Mutating a minibinder against an actinomycete DUF1905 protein

The target was a DUF1905 domain-containing protein from Actinomycetes.

Target sequence: MAVEFRGTVRQWRDDKPGGLAVVDVPADLVGQLGGRRQMRVSGTLEGAPFAGSTMLVAGGGLCVGVSRAALRAAGASVGDDVDLSISPAAGESGTRSHA

Starting minibinder: PRSLWDRLSPEQKRQLDELVEEARRRPSRRALIRAFRRILGLPPEEAEIFSSQFWMGLQFFGDVPDTPEGAAEREAFFRFLFRQVARARRARAR

A model of the two together, with the target as the first chain:
């Protein structure tokens, strides 16, 4: 089931500009992602096809990692407000650990 | 200034270096959580945050050259991770 929200693109590490960006998942939507705390997700970013991963943030919520390539494909930059539509990626529960 | 990184013993820092190399070879999220709990003495919820963000960072470990600058970058990353733990502690204390 897709989770849809709008958020601000921020850099993950304040000391590493040009690195991975993230968008925070609104706290009230976190449960709709199925309770996994780190998972691959897919959907759209500003309407463009998107794949990424979630991770835990301080304070107990989740954010979505967004590569610089994904931002370019969506025509977005760090600091922009963007629309995300994401769901757990196909095969997430059967992730191969030995690839 | 006092960072959780600065409180670590040389042995703990050595153990973290070994864990990083092992995690590159055989990535296992559950194993990382257990190792961070053991090495750092973190409660489970803090170890989960630390390891989740560490795991995300492994996707970029090829960006850290084997030089003095690379060693400084690794330290900066661990200091960043400890800042996330400190933020989590402050959030719980409220």
């Amino acid at each position: 089931m897709a989770v849809e929200f709008r958020g601000t693109v921020r850099q993950w590490r304040d000391d590493k500009p040009g690195g991975l960006a993230v968008v925070d998942v609104p706290a009230d939507l976190v449960g709709q992602l199925g309770g996994r705390r780190q998972m691959r997700v897919s959907g759209t970013l500003e309407g463009a096809p998107f794949a990424g991963s979630t991770m835990l943030v301080a304070g107990g919520g989740l954010c979505v990692g967004v590569s610089r390539a994904a931002l370019r494909a969506a025509g977005a930059s760090v600091g922009d407000d963007v629309d995300l539509s994401i769901s757990p990626a196909a095969g997430e529960s059967g992730t191969r650990s030995h690839a | 200034p006092r960072s959780l990184w600065d409180r670590l013993s040389p042995e703990q820092k050595r153990q973290l270096d070994e864990l990083v190399e092992e995690a590159r070879r055989r990535p296992s999220r559950r194993a990382l959580i257990r190792a961070f709990r053991r090495i750092l003495g973190l409660p489970p919820e803090e170890a989960e945050i630390f390891s989740s963000q560490f795991w995300m960072g492994l996707q970029f470990f090829g960006d850290v050259p084997d030089t003095p600058e690379g060693a400084a970058e690794r330290e900066a990353f661990f200091r960043f991770l400890f800042r996330q733990v400190a933020r989590a502690r402050r959030a719980r204390a409220r």

All structures and effects on binding described here came from computation, not from experiment.

The first variant combined R29S, in the binder's second helix, with A76F, in its fourth. The modelled interaction got much weaker. R29 had only grazed target R37 and Q38, and A76 had just reached target R13 and D15. The variant could not be placed reliably on the target, and such light contacts do not explain why. The starting design remained the template.

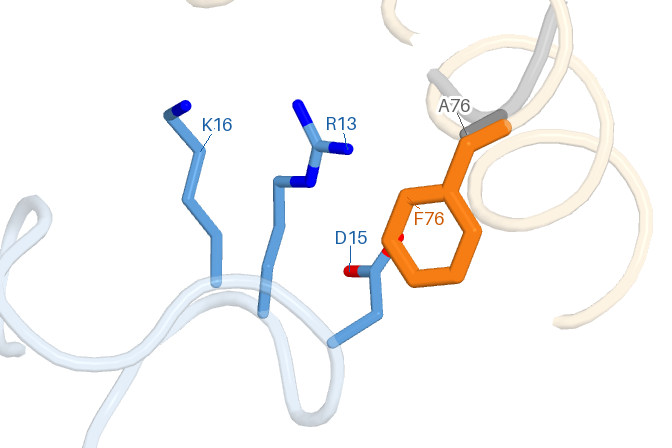
A76F laid onto the template's pose near target R13, D15 and K16, with the old side chain gray, the new one orange and target residues blue. Throughout, dashed lines are the polar contacts of just the one model drawn; the discussion ignores those that don't recur across predictions.

Q53V, F60H and F80L together were predicted to be very damaging. Binder Q53, in the third helix, had hydrogen bonded to target W12 and to the backbone of target L56 while resting against target M55. Binder F60 had touched target L20, and F80, in the fourth helix, had covered target W12 and R13. No reliable pose emerged. Valine cannot make side-chain hydrogen bonds and leucine lacks a flat aromatic face, so either loss could have mattered, as could the more polar histidine.

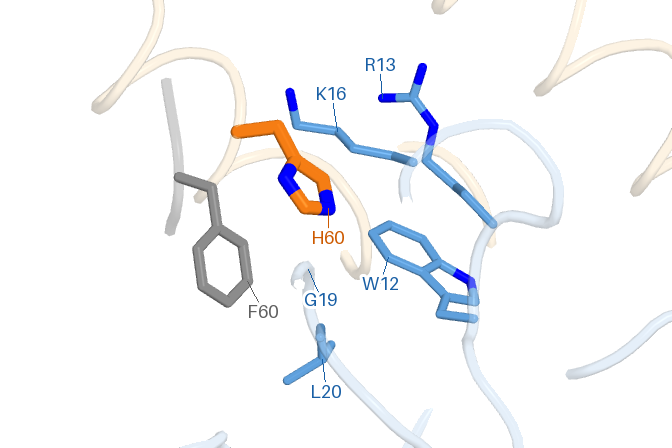
F60H laid onto the template's pose, with target W12, R13, K16, G19 and L20.

Pairing F61Y with D66A was predicted to improve binding. Neither binder position had made a steady contact, and A66, in a loop, still made none. Y61, in the third helix, now lay against target L20, and binder Q53 added packing against target W12. Tyrosine keeps the ring but adds a polar tip, which may suit a partly exposed spot beside a target loop, although the two mutations were not separated. This variant became the template.

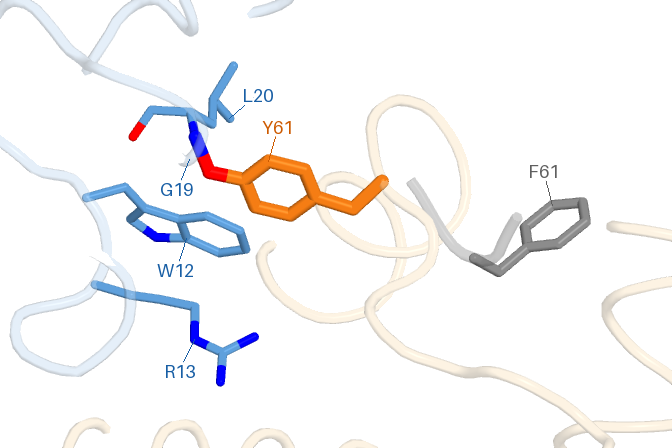
F61Y near target W12, R13, G19 and L20, with the old binder laid onto the new pose.

With Q53V, G57E, Y61D and F80E, the modelled interaction became far weaker. There was no trustworthy pose to inspect. The variant gave up Q53's hydrogen bonds and put carboxylates where the binder had met target W12 (F80 and, marginally, G57) and target L20 (Y61). Burying charge against those hydrophobic side chains would probably be costly.

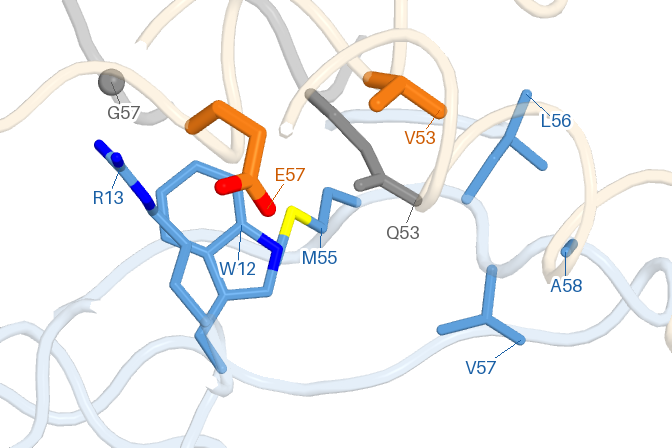
Q53V and G57E laid onto the template's pose, with target W12, R13 and M55 to A58.

F77Y and R83Y, both in the fourth helix, were predicted to impair binding severely. Binder F77 had sat against target W12 and R13, whereas R83 only brushed target D15 in this template. The binding mode became uncertain. An added hydroxyl may have fitted poorly at 77, or the positive charge at 83 may have been useful near the target's D14 and D15.

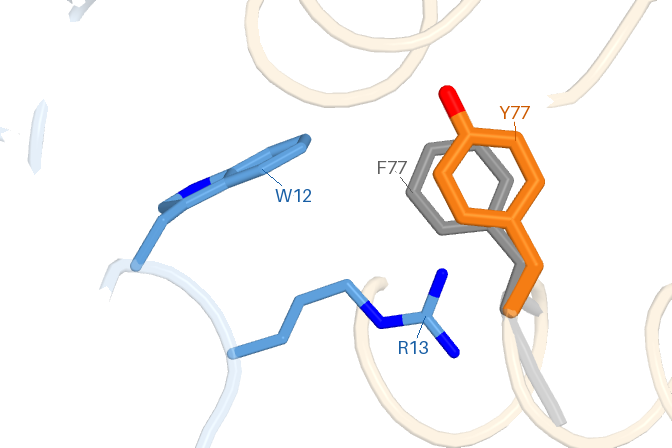
F77Y laid onto the template's pose beside target W12 and R13.

The next variant carried Q53S and R87Q, and its modelled interaction was much weaker. Binder S53 still touched target W12, but the glutamine's hydrogen bonds to W12 and the target L56 backbone were gone, as was its contact with target M55. Binder M56 also lost target L20. In return, Q87 settled against target A58, which the arginine had hardly reached, and binder Y61 hydrogen bonded to the backbone of target G65. Serine was probably too short to link the target's W12 loop to its L56 strand as glutamine had.

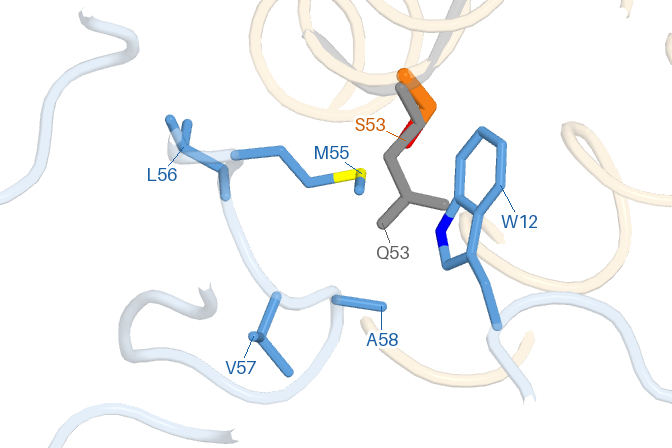
Q53S with target W12 and M55 to A58.

Combining G57Y, D63E and F80I was also predicted to be highly damaging. Binder G57 had lain just within reach of target W12, the loop residue D63 had formed salt bridges with target R13 and K16, and F80 had covered W12 and R13. The variant had no dependable placement. Since glutamate preserves the charge, crowding by tyrosine at 57 or loss of the ring at 80 seemed the likelier cause.

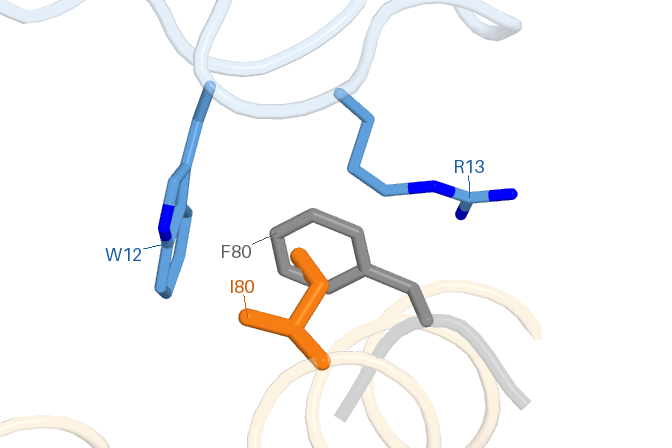
F80I beside target W12 and R13.

P43S, F60Y and Y61F weakened the modelled interaction. Binder position 43, in a loop, stayed clear of the target. Y60 made fuller contact with target S53 than phenylalanine had, and F61 kept the contact with target L20. The contacts therefore offered no clear explanation, though a preference for tyrosine at 61 would agree with the earlier gain on introducing it.

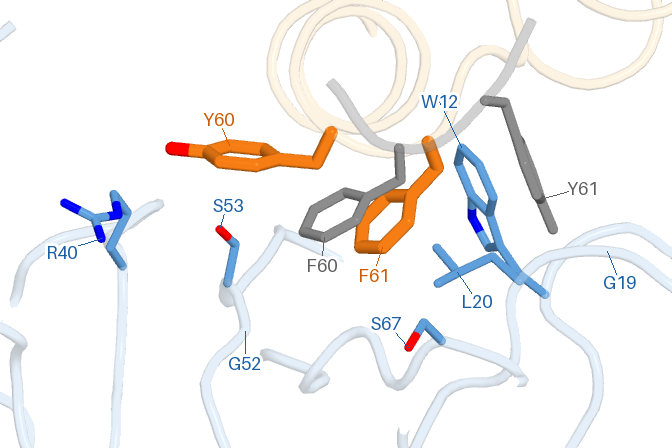
Y61F and F60Y with target residues including W12, G19, L20, S53 and S67.

The set I49V, F60Y, D63P and V85L was predicted to be advantageous. In the third helix, V49 nestled against target L56 and A58, which isoleucine had only skimmed in the template. Y60 now lay against target L20 and S67, a mixed surface that may suit a ring with a hydroxyl, and binder Y61 shifted from target L20 to K16. P63 gave up the salt bridges to target R13 and K16, so those were evidently dispensable here, and position 85 remained out of contact. Better packing may explain the gain, but F60Y had also appeared in the preceding, weaker variant, and no mutation could be credited alone. All four were carried into the new template.

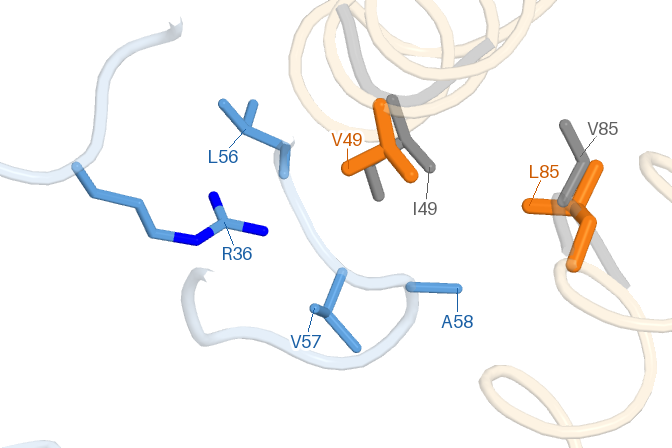
I49V and V85L with target R36, L56, V57 and A58.

Introducing F80Y and R83P made the modelled interaction much weaker. In this template, binder R83 formed a salt bridge with target D14, and F80 still lay over target W12 and R13. The variant's pose was unresolved. Proline removes the charge and tends to break a helix, so this result said little about the hydroxyl at 80 by itself.

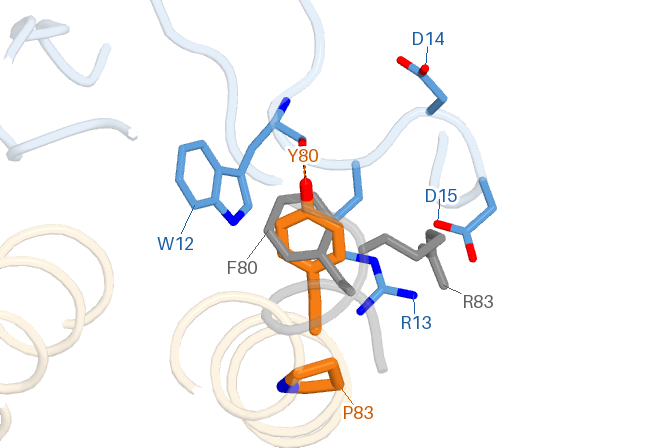
F80Y and R83P with target W12, R13, D14 and D15.

Q53R, Q59M, F77Y and F80W were together predicted to impair binding greatly. Binder Q59 had no steady contact, but Q53, F77 and F80 had all surrounded target W12, with Q53 also bonded to the target L56 backbone. No convincing complex was obtained. All three replacements around the tryptophan were larger, and may have overfilled that space.

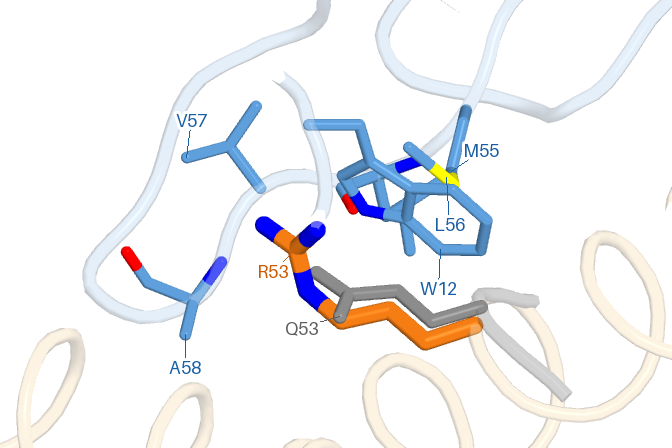
Q53R laid onto the template's pose, with target W12 and M55 to A58.

A large predicted loss of binding followed Y60E, F80L and R83M. These removed the binder's ring against target L20 and S67, its ring against target W12 and R13, and the charge that paired with target D14. The binder could no longer be positioned with confidence. Leucine and methionine are hydrophobic, but can supply neither an aromatic face nor a salt bridge, and any of the three losses could have contributed.

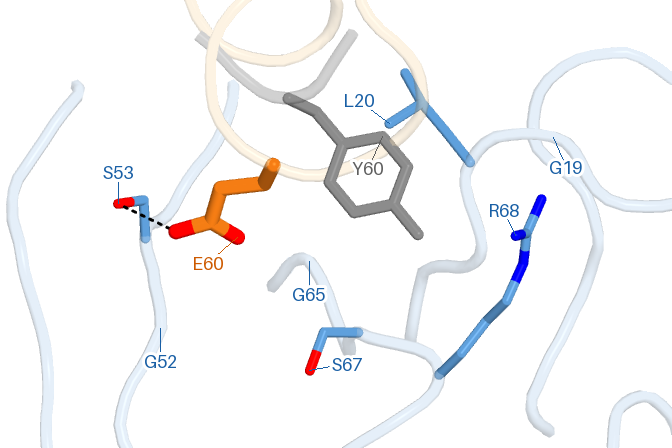
Y60E with target residues including G19, L20, S53, S67 and R68.

W55T with R83K was predicted to be tolerated, leaving binding about the same. Binder K83 kept the salt bridge to target D14, suggesting that a positive charge was enough there. T55 hardly reached target Q38, against which the tryptophan had rested. Binder S52 lost its backbone hydrogen bond to Q38 and binder M56 lost target W12, while Y60 gained target G19 and Y61 gained target W12 and R13. These shifts may have offset one another. The template was kept unchanged.

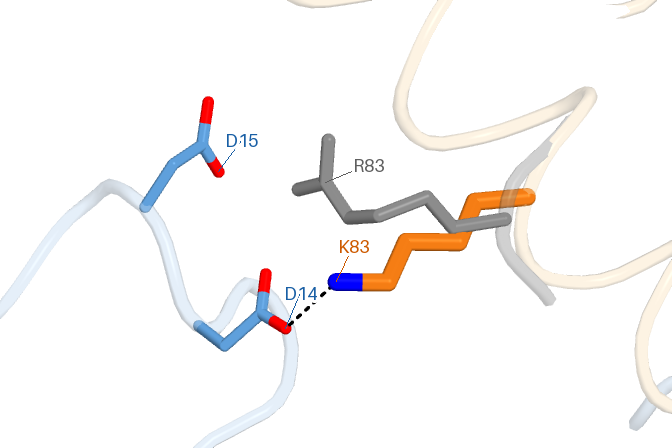
R83K with target D14 and D15.

For V49I, G57L, Y60F and Q84Y, the modelled interaction was far weaker. Binder V49 had contacted target L56 and A58, Y60 had met target L20 and S67, and G57 and Q84 had only approached target W12 and A58, respectively. The pose was too uncertain to interpret. The mutations at 49 and 60 restored residues that earlier templates had accommodated, casting suspicion on the added bulk at 57 or 84. Like glutamate and tyrosine before it, leucine at 57 may have left too little room for W12.

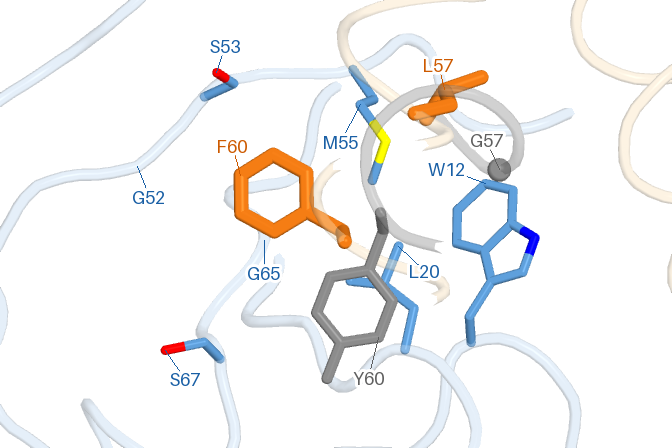
Y60F and G57L with target residues including W12, L20, S53, M55 and S67.

R29E, S52G, A76T and F77L were predicted to be severely damaging. Binder S52, in the third helix, had hydrogen bonded to target Q38 and to the backbone of target L56. R29 had also bonded to Q38 in this template, F77 had lain against target W12 and R13, and A76 had been peripheral. No reliable arrangement was found. Glycine removes the serine hydroxyl and favors helices poorly, but the charge reversal at 29 or the missing ring at 77 could also have been responsible.

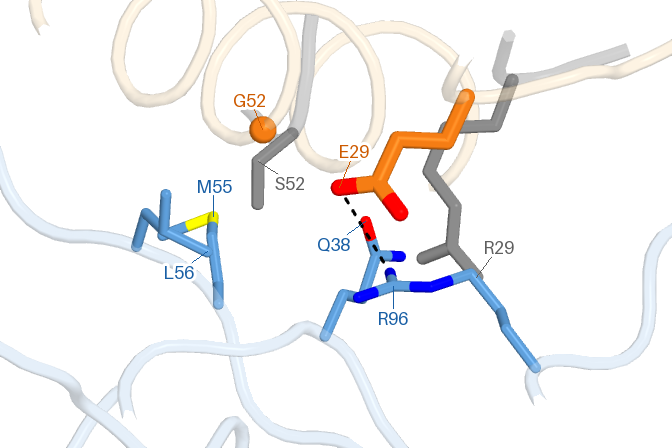
S52G and R29E with target Q38, M55, L56 and R96.

The modelled interaction also weakened sharply with S52N, Q53V and F80R. Binder S52 and Q53 had both hydrogen bonded to the target L56 backbone, and the variant had no credible pose. Asparagine is polar but probably could not reproduce the short reach of serine, and valine offers no polar group. Arginine at 80 would also have brought a like charge close to target R13.

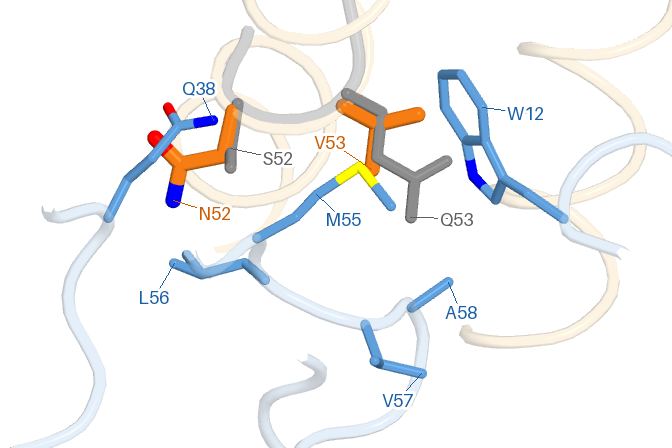
Q53V and S52N laid onto the template's pose, with target W12, Q38 and M55 to A58.

Q53E, M56F and F80E were predicted to impair binding heavily. Binder M56 had fitted among target W12, L20, S53 and M55, an irregular space that may suit flexible methionine better than a rigid ring. Glutamate at 53 resembles glutamine in shape but cannot donate a hydrogen bond to the target's backbone, and glutamate at 80 again put charge beside W12. With the pose undetermined, these explanations could not be distinguished.

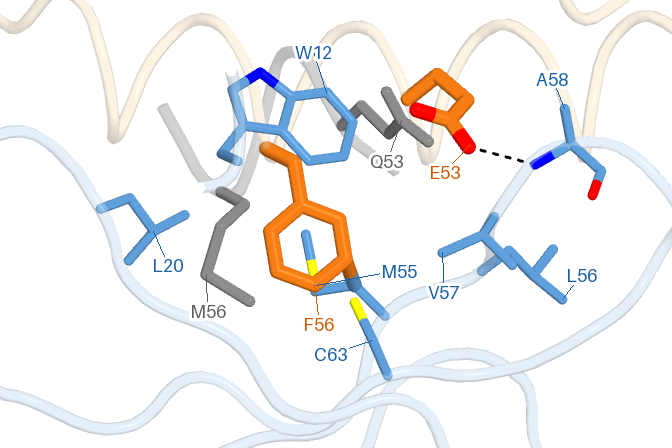
M56F and Q53E with target residues including W12, L20, M55 and L56.

With I33V, P43S and A86E, the modelled interaction got stronger. These binder positions, in the second helix, a loop and the fourth helix, made no steady target contact before or after, and binder A88 lost its contact with target A58. The contacts did not account for the improvement; an indirect effect on the binder's fold was possible. All three mutations were retained.

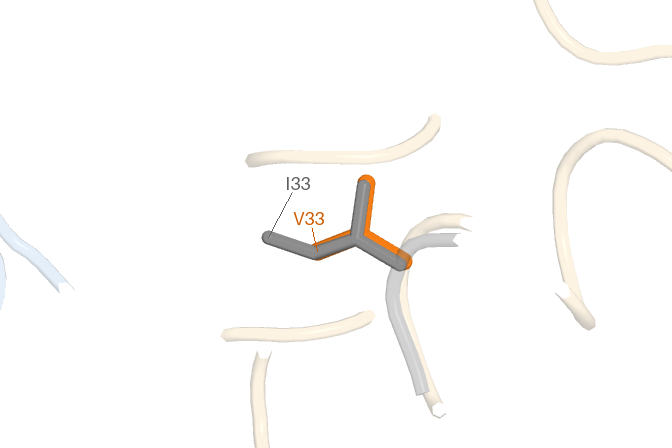
I33V, with no target residue close enough to be drawn.

That variant was the best overall. It carried I33V, P43S, I49V, F60Y, F61Y, D63P, D66A, V85L and A86E, had a confidently modelled interface, and was predicted to bind far better than the starting design.

Final minibinder: PRSLWDRLSPEQKRQLDELVEEARRRPSRRALVRAFRRILGLSPEEAEVFSSQFWMGLQYYGPVPATPEGAAEREAFFRFLFRQLERARRARAR

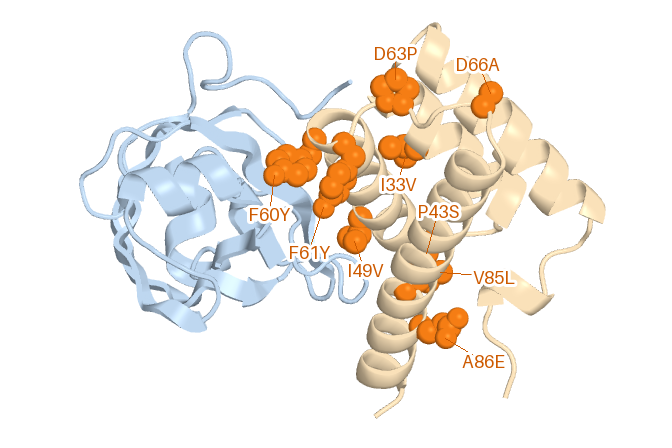
The whole final complex, with the target pale blue, the binder pale orange and side chains that differ from the start as orange spheres.

The predictions favored a binder that enclosed target W12 while hydrogen bonding to the strand at target L56. On the binder, that meant phenylalanines at 77 and 80 against target W12 and R13, methionine at 56 among the target's hydrophobic side chains, and serine at 52 and glutamine at 53 on the target L56 backbone, with the serine also bonding to target Q38. The best design added valine at 49 against target L56 to A58, tyrosine at 60 against target L20 and S67, and tyrosine at 61 along the target's W12 loop, hydrogen bonded to the L20 backbone. Around these, binder E45 paired with target R36, binder E73 with target R13 and K16, and binder R83 with target D14. Lysine appeared adequate at 83, and the tryptophan at 55 seemed replaceable.

The predictions argued against adding a side chain at binder G57, replacing the binder's rings at 60, 61, 77 or 80 with charged residues, removing the positive charge at 83, or altering binder S52, Q53, F77 or F80, even conservatively. Because every variant carried several mutations, these preferences rest on patterns across combinations, and are best supported at 53 and 80, where many different replacements all accompanied large predicted losses.